The target was the glutathione transferase FosA from Chlorobiaceae.

Target sequence: MRRPKLTGINQITLRVNDMRVAEEFYVELLGFHVDRRAGANIVYLRINSDLLVLVKAETPGMAESRDIRVDHFGFRLSTDVEVDDAAAFLEDQGVHMVTRPANRREGRAFFVMDPDGNLVEFYSMKSRGSEAPQEIDTTSAARQAAEVRKSLSSESEQPKPRRSRK

Starting antibody Fv, numbered sequentially along each chain: VH: QVQLQQSGAEVKKPGESLKISCEASGYDFTDFRIGWVRQMPGKGLEWMGIIYPKNFETRYSPPFQGQVTITADRSITTAYLEWSSLKASDTAMYYCARRPALKPNPRLNPWGQGTLVTVSS VL: DIQMTQSPDSLAVSLGERATINCESSQTLLYSSTGFNLLAWYQQKPGQPPKLLISWAFTRASGVPDRFSGSGSGTSFTLTISSLQAEDVAVYYCQQAYSDPFTFGQGTRLEIK

Modelled complex:
């Protein structure tokens, strides 16, 4: 009996409402490289061996309009200083800051919203060498993300078309 | 430290030309847009128009289209607001403000300190 | 152009009391694919340029005290100062960034009662 020999989580695919707007965020601001395109509706982005695939949504939607099973995803930076520098850069570029850099048990982090309303984390890990601790407190990160999403959902936004005439 | 430094106050007569400046520092000038806002004495804020120094694209609010010219000089990281023939009704405080290039974006930050333009006979 | 209408035009509030300023837009500012409202609030003190208080209808700019909060969605928005301080005497403007040209509300003057 043999377990699979996994080497990491190396891909995520996002549905996007507007491909140009998503590429501005992920390619122009975050520095992902365009690996290839499959027609007008799919773009494969890469940082090293990691893939971020953008797929144009058939129907416009908002991240919070579903039973959310993926709370957020994140991009790791090497140092706390780089986390602070990234937050300053993204805020200055007008990215929707959800939280600003703060220390937590496992490192330093902040959260933003991408153009499609996905919650995106930027973080560093406390280091005792070249490796991150295996015992990262995922409860702390999940709780912080949940509080941010509750803050967003408590605003009275309406994904359905509004009836402005009666 | 991102800054927008505007040129000094101006006193002019009707019919004269004027060009006021907004010098940017502390960031890459071609990565942001610069907008101009008028505030008439005792009145509110009025959006005049905007320039993107990367490609010199400009847009004007309808009341200001054809009334002013917005330009930029990338070599000295400066945006300009220019009148070819001032009117007394141009008496106002004029602000520049920085807008992120990423759209959509509701943010104007920072603002210049303002340039008071007084036009009287 | 999107018209922005503030109410009231002026307001006097006692120190430590709540101040509420309303802003109405002539069309929705909700960016329909994201749930984001493209609205900002600015504070202008006498003799000073405007200062960004709130972007995205709800998000305080860095360094803005917690007593300032934004709410609302679509066409109706509110700026609230939960406990008025003396330094909050200013004119407050809402501004839409949904479409060019940007437009501002006419302003609300806030004074100490």
């Amino acid at each position: 009996m043999r377990r699979p020999k996994l080497t990491g989580i190396n891909q995520i695919t996002l549905r996007v409402n507007d491909m140009r707007v998503a590429e501005e965020f992920y390619v122009e601001l975050l520095g992902f490289h365009v690996d290839r395109r499959a027609g007008a509706n799919i773009v494969y982005l890469r940082i090293n061996s990691d893939l971020l695939v953008l797929v144009k949504a058939e129907t416009p939607g908002m991240a919070e309009s579903r039973d959310i099973r993926v709370d957020h995803f994140g991009f790791r930076l090497s140092t706390d200083v780089e986390v602070d520098d990234a937050a300053a850069f993204l805020e200055d570029q007008g990215v929707h800051m959800v939280t600003r850099p703060a220390n937590r048990r496992e490192g330093r982090a902040f959260f933003v919203m991408d153009p499609d309303g996905n919650l995106v984390e930027f973080y560093s890990m406390k280091s005792r060498g070249s490796e991150a601790p295996q015992e990262i407190d995922t409860t702390s990160a999940a709780r912080q993300a949940a509080e941010v999403r509750k803050s967003l959902s408590s605003e009275s936004e309406q994904p359905k078309p509004r009836r402005s005439r009666k | 430290q991102v800054q927008l430094q505007q040129s000094g106050a101006e006193v002019k007569k009707p019919g004269e030309s004027l060009k006021i400046s907004c010098e940017a520092s502390g960031y890459d000038f071609t990565d942001f847009r610069i907008g101009w806002v008028r505030q008439m004495p005792g009145k509110g804020l009025e959006w005049m128009g905007i320039i993107y120094p990367k490609n010199f694209e400009t847009r004007y609010s309808p009341p200001f289209q054809g009334q002013v010219t917005i330009t930029a000089d990338r070599s000295i990281t400066t945006a300009y607001l220019e009148w070819s023939s001032l009117k007394a009704s141009d008496t106002a405080m004029y602000y520049c403000a920085r807008r992120p290039a990423l759209k959509p974006n509701p943010r104007l930050n920072p603002w210049g300190q303002g340039t008071l333009v007084t036009v009287s006979s | 152009d999107i018209q922005m209408t503030q109410s009231p035009d002026s307001l006097a509030v006692s120190l430590g009391e709540r101040a509420t300023i309303n802003c109405e837009s002539s069309q929705t500012l909700l960016y329909s694919s994201t749930g984001f409202n493209l609205l900002a609030w600015y504070q202008q003190k006498p003799g000073q340029p405007p200062k960004l208080l709130i972007s995205w209808a709800f998000t305080r700019a860095s360094g803005v005290p917690d007593r300032f909060s934004g709410s609302g969605s679509g066409t109706s928005f509110t700026l609230t100062i939960s406990s008025l301080q003396a330094e909050d005497v200013a004119v407050y403007y809402c501004q839409q960034a949904y479409s060019d040209p940007f437009t501002f509300g006419q302003g609300t003057r806030l004074e100490i009662k």

All structures and outcomes were computed rather than measured, with each effect judged by comparing predicted interfaces.

## Variant 1: light L30V and S33N

The predicted interaction with the target benefited from light L30V and S33N, both in CDR-L1. Light S33 had hydrogen-bonded through its backbone to target N17. The asparagine instead bonded to the backbone of target P60 and rested against G61 in the same loop. Light position 30 made no steady contact as either leucine or valine. The longer reach of the amide was a plausible explanation, but neither substitution was tested alone. Both were carried forward.

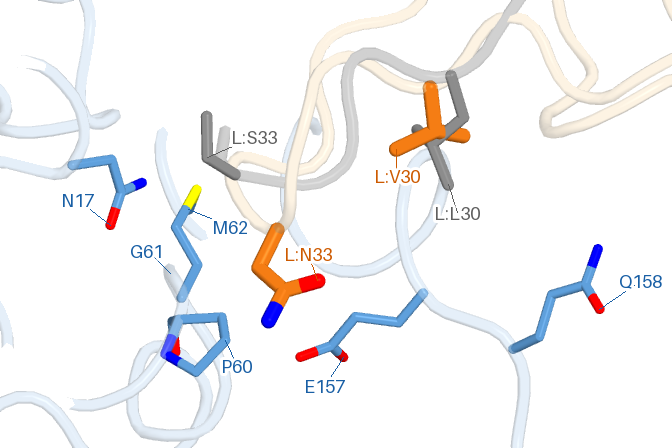
Light S33N and L30V are shown with target N17, P60, G61 and M62, with old side chains in gray, new ones in orange and target residues in blue. Here and below, any dashes link polar atoms that lie close in one sampled model; the text counts only contacts that most of the models share.

## Variant 2: heavy R98N and P100H

Heavy R98N with P100H, logged against the best design so far, was predicted to be far worse. In CDR-H3, heavy R98 had formed a salt bridge with target D92, on a helix, while heavy P100 lay against target Q93 and G94. The variant could not be placed reliably on the target, so its contacts were unknown. Asparagine is uncharged and cannot replace the salt bridge, though the bulkier histidine may also have contributed. The pair was dropped.

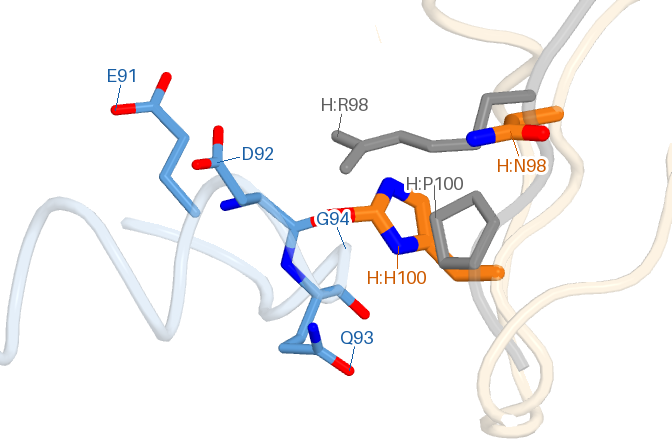
Heavy R98N and P100H are shown with target E91, D92, Q93 and G94.

## Variant 3: heavy P100G

The heavy P100G variant was predicted to bind about as well as the best design so far. Where proline had pressed against target Q93 and G94, glycine only grazed D92 and Q93. The pose shifted, and heavy N105 lost its hydrogen bond and packing with target G94. In exchange, the backbones of heavy D31 and A101 bonded to target Q93, and heavy R98 settled against target D92. These changes may have offset one another. Proline was retained.

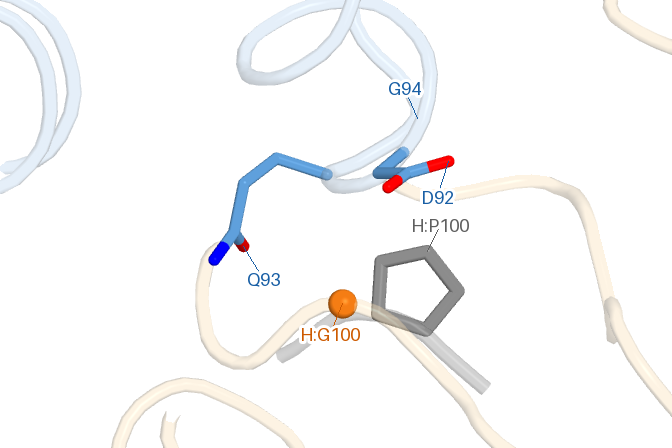
Heavy P100G is shown with target D92, Q93 and G94.

## Variant 4: light T34K

The modelled interaction suffered with light T34K. This CDR-L1 threonine had sat against target D116, whereas lysine only brushed D116 and G117 and formed no salt bridge despite the nearby acid. Elsewhere, heavy R107 gained packing with target E91, and heavy L102 lost its contact with target L29. A long, flexible side chain seemed to fit here less well than a compact one. The substitution was not kept.

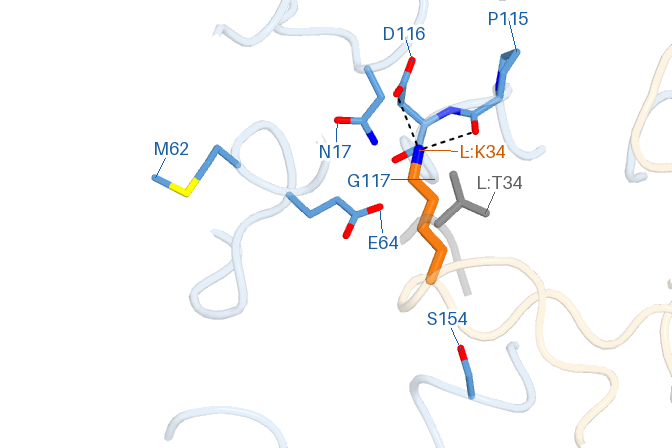
Light T34K is shown with target P115, D116 and G117.

## Variant 5: heavy F32V and light G35N

Against the best design so far, heavy F32V with light G35N came out far worse in the prediction. The ring of heavy F32, in CDR-H1, had covered target D92 and Q93, but valine made no lasting contact. Light G35, in CDR-L1, had skimmed target S156, and its replacement leaned on target M62.

In the shifted pose, heavy R98 gained packing and a hydrogen bond with target D92, while heavy N105 let go of target G94. The cost could have come from the valine or from replacing a flexible loop glycine, and the pairing left this unresolved. Neither was kept.

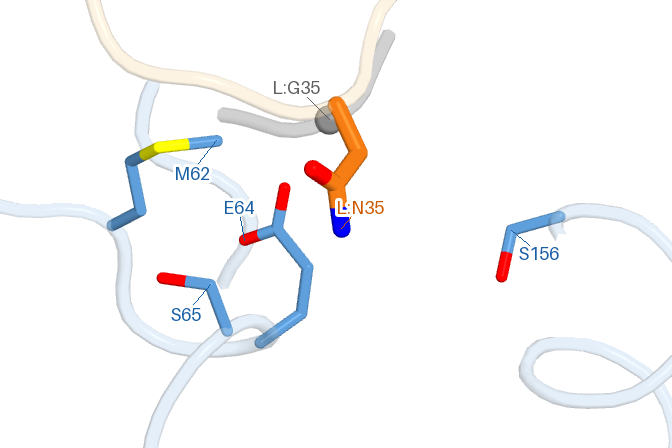
Light G35N is shown with target M62, E64, S65 and S156.

## Variant 6: heavy F32N

The heavy F32N variant was predicted to bind better. Asparagine gave up the ring's packing against target D92 and Q93, keeping only a faint contact with Q93. As the pose moved, heavy R98 added a hydrogen bond to the backbone of target D92, and heavy P104 met target P115. Heavy P100 and N105 both lost contact with target G94.

The gain probably came from this reseating of CDR-H3, since the asparagine itself did little at the interface. It also suggested that loss of the ring did not by itself explain variant 5. Heavy F32N was carried forward.

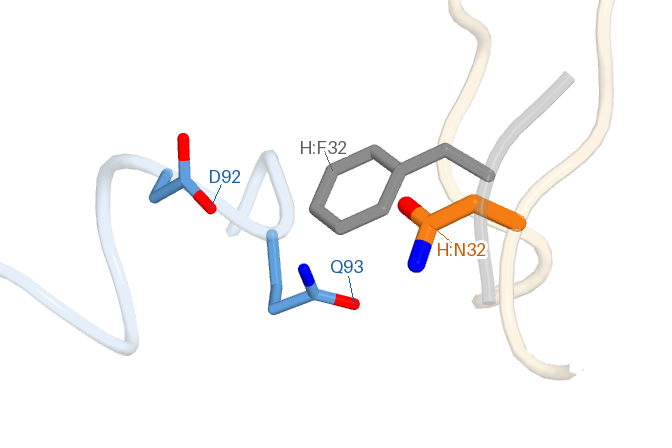
Heavy F32N is shown with target D92 and Q93.

## Variant 7: light S32G and W56Q

The predicted interaction suffered badly with light S32G and W56Q. Light S32, in CDR-L1, had been in marginal contact with target N17 and P60, while light W56, in CDR-L2, had lain against target H96. No dependable pose emerged for the variant. Glutamine lacks the broad aromatic face that tryptophan offers a histidine, which made it a likely cause, although glycine could also have loosened CDR-L1. Both substitutions were discarded.

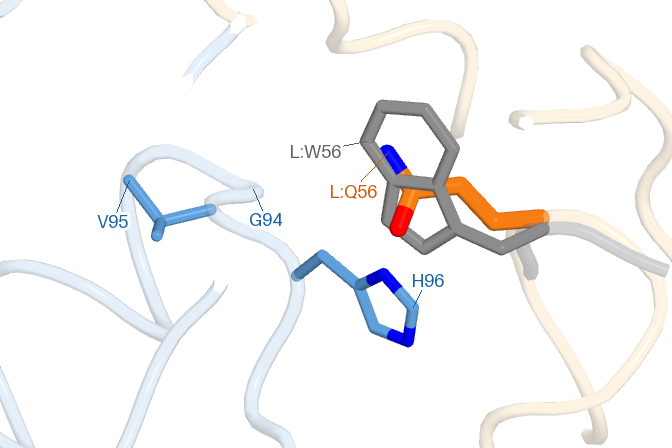
Light W56Q is shown with target G94, V95 and H96.

## Variant 8: heavy R98I and light T34N

Heavy R98I with light T34N was logged as far worse in predicted binding than the best design so far. Heavy R98 had held target D92 by both a salt bridge and a hydrogen bond to its backbone, and an isoleucine side chain can make neither. Light T34 had by then only grazed target N17, M62 and P115. The new pose was too uncertain to read. Both variants lacking heavy R98 had thus lost a clear pose, which pointed to the arginine as an anchor, although each carried a second substitution. The pair was dropped.

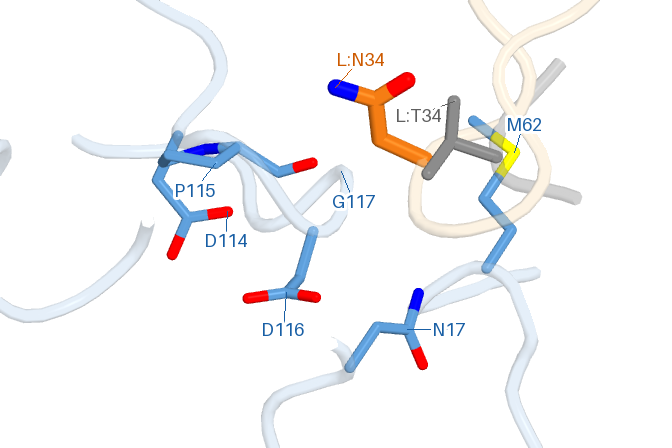
Light T34N is shown with target N17, M62, P115 and D116, with the variant laid onto the earlier design's pose.

## Variant 9: heavy K103R and light A97G

With heavy K103R and light A97G, the Fv was predicted to bind better. The CDR-H3 lysine had made only glancing contact with target V21, E24 and P115. Arginine lay against V21 and formed a salt bridge with E24, one helical turn away. Heavy L102 also gained contact with target V95, as did light framework residue S73 with target E157.

Arginine's length and broad charged tip appeared to suit a hydrophobic residue beside an acid. Light position 97, in CDR-L3, had no steady target contact before or after, but an indirect contribution could not be excluded. Both substitutions were carried forward.

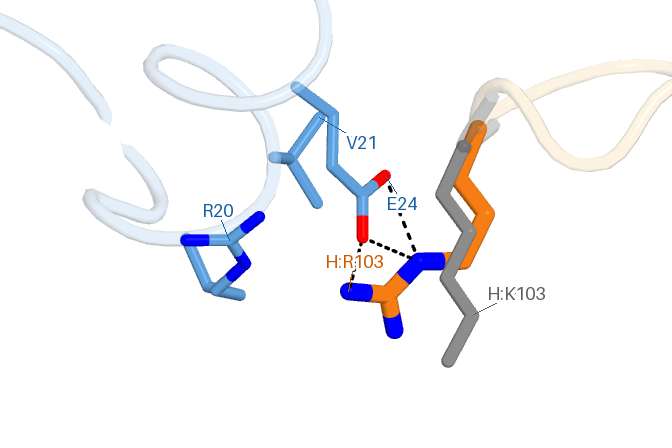
Heavy K103R is shown with target R20, V21 and E24.

## Variant 10: heavy N32Q and R107H

The computed interaction was essentially unaffected by heavy N32Q and R107H. Glutamine brushed target Q93 just as asparagine had. Heavy R107, in CDR-H3, had hydrogen-bonded to the backbones of target E91 and D92, whereas histidine only skimmed G94. Heavy P100 regained packing with target G94, but heavy N105 lost its bond to target Q93 and light S73 left target E157. The lost contacts were apparently either dispensable or compensated. The best design so far stood unchanged.

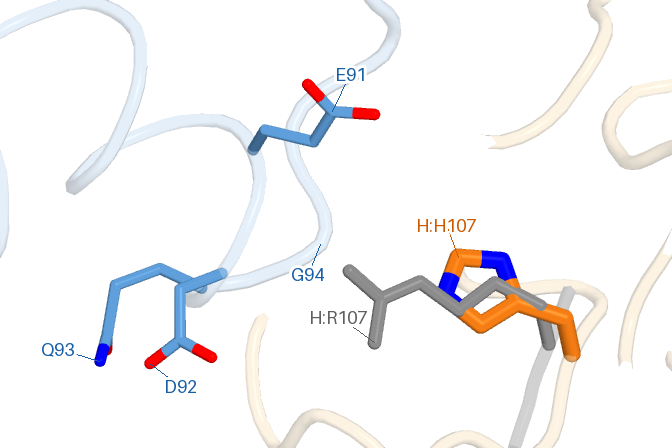
Heavy R107H is shown with target E91, D92, Q93 and G94.

## Variant 11: heavy R107N and light N37Y

Compared with the best design so far, heavy R107N with light N37Y gave a worse prediction. The new heavy-chain asparagine lost the bonds to target E91 and D92 and found no steady partner. Light position 37, in CDR-L1, had none in either form. Heavy N105 and light S73 again parted from target Q93 and E157. Variant 10 had tolerated these same losses, so they did not fully explain the result. Neither substitution was kept.

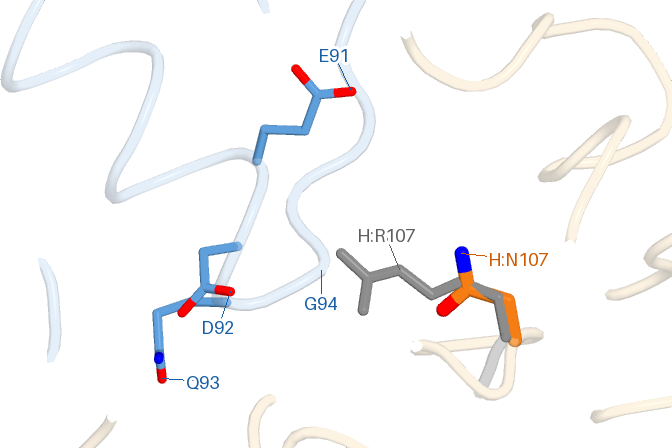
Heavy R107N is shown with target E91, D92, Q93 and G94.

## Variant 12: heavy R103L and light F36S

The variant with heavy R103L and light F36S was predicted to bind far worse. Leucine lost the salt bridge to target E24 and scarcely reached V21. In CDR-L1, the ring of light F36 had nestled among target H96, M113, P115 and G117, while serine offered just a hydrogen bond to H96.

Heavy L102 and P104 also lost contact with target F25 and P115, respectively. Heavy P100 gained contact with target G94, and the bond from heavy N105 moved there from target Q93. Losing the charge pair and the aromatic packing probably both mattered, though their shares could not be separated. The pair was discarded.

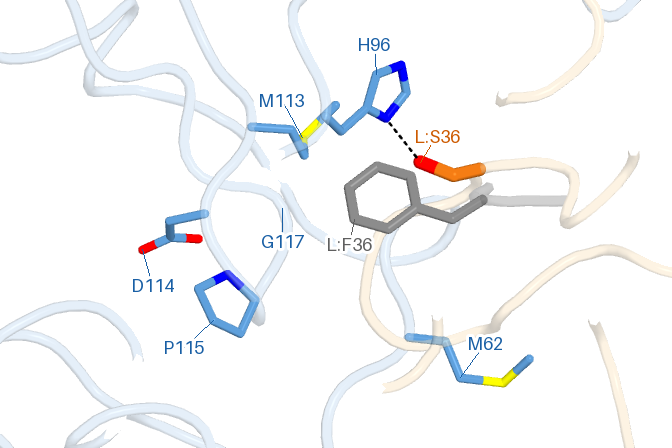
Light F36S is shown with target H96, M113, P115 and G117.

## Variant 13: heavy L102Y

The predicted interaction suffered greatly with heavy L102Y alone. This CDR-H3 leucine had fitted among target E24, F25, L29 and V95, a largely hydrophobic patch. Tyrosine kept F25 and L29 but exchanged E24 and V95 for target G94 and P115. Light Y31 gained contact with target V21, while heavy N105 and light S73 lost target Q93 and E157. The patch seemed to prefer a compact aliphatic side chain to a larger, rigid ring with a polar tip. Leucine stayed.

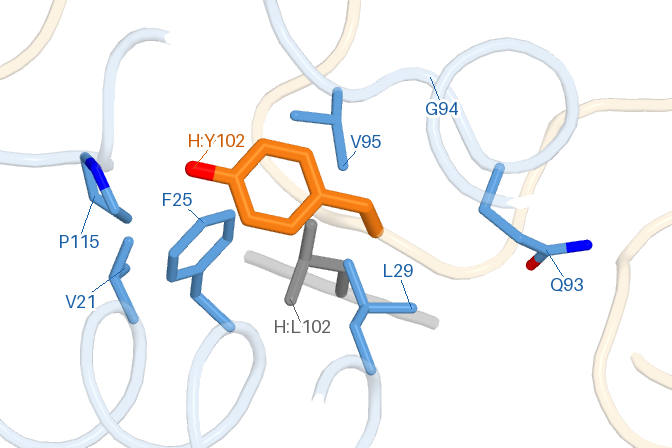
Heavy L102Y is shown with target F25, L29, G94, V95 and P115.

## Variant 14: heavy L102R and R107K

Heavy L102R with R107K, logged against the best design so far, was computed to be far worse. The new arginine formed a salt bridge with target E28 and still touched L29, but no longer packed against E24, F25 or V95. The lysine kept the bond to the backbone of target E91 and lost the one to D92. The contacts of heavy N105 and light S73 disappeared again. Given variant 13, loss of the leucine's fit was the likelier cause, though it was not isolated here. Neither substitution was kept.

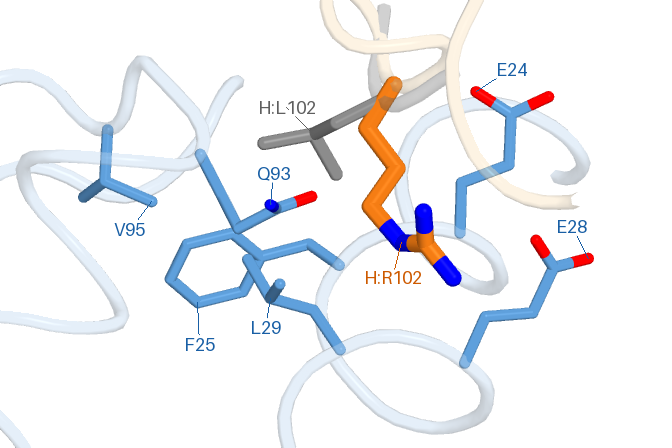
Heavy L102R is shown with target E24, F25, E28, L29 and V95.

## The final design and what the predictions favored

The best design overall was variant 9, carrying heavy F32N and K103R with light L30V, S33N and A97G. It was predicted to bind far better than the starting Fv, and its interface was modelled with moderate confidence.

Final sequence: VH: QVQLQQSGAEVKKPGESLKISCEASGYDFTDNRIGWVRQMPGKGLEWMGIIYPKNFETRYSPPFQGQVTITADRSITTAYLEWSSLKASDTAMYYCARRPALRPNPRLNPWGQGTLVTVSS VL: DIQMTQSPDSLAVSLGERATINCESSQTLVYSNTGFNLLAWYQQKPGQPPKLLISWAFTRASGVPDRFSGSGSGTSFTLTISSLQAEDVAVYYCQQGYSDPFTFGQGTRLEIK

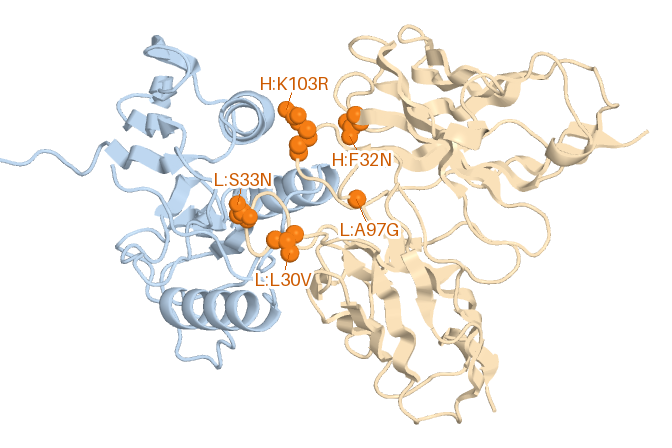
The whole final complex is shown with the target in pale blue, the binder in pale orange and the side chains that differ from the start as orange spheres.

The predictions favored a CDR-H3 that combined two salt bridges with a hydrophobic contact: arginine at heavy 98 for target D92, arginine at heavy 103 for target E24 and the adjoining V21, and leucine at heavy 102 against target F25, L29 and V95. On the light chain, they favored aromatic rings at 36 and 56 around target H96, with light F36 extending to target M113, P115 and G117. Of these preferences, only the leucine was tested by a single substitution, and the rest were inferred from pairs.

Around that core, the predictions favored modest polar side chains: asparagine at heavy 32, asparagine at light 33 beside target G61 (introduced together with light L30V), and threonine over lysine at light 34. Heavy 100 tolerated glycine, and heavy 107 tolerated histidine alongside heavy N32Q. The predictions argued against putting tyrosine or arginine at heavy 102, removing the charge at heavy 98 or 103, or trading either light-chain ring for a smaller polar group. A new salt bridge or hydrogen bond did not rescue the variants that gave up core packing.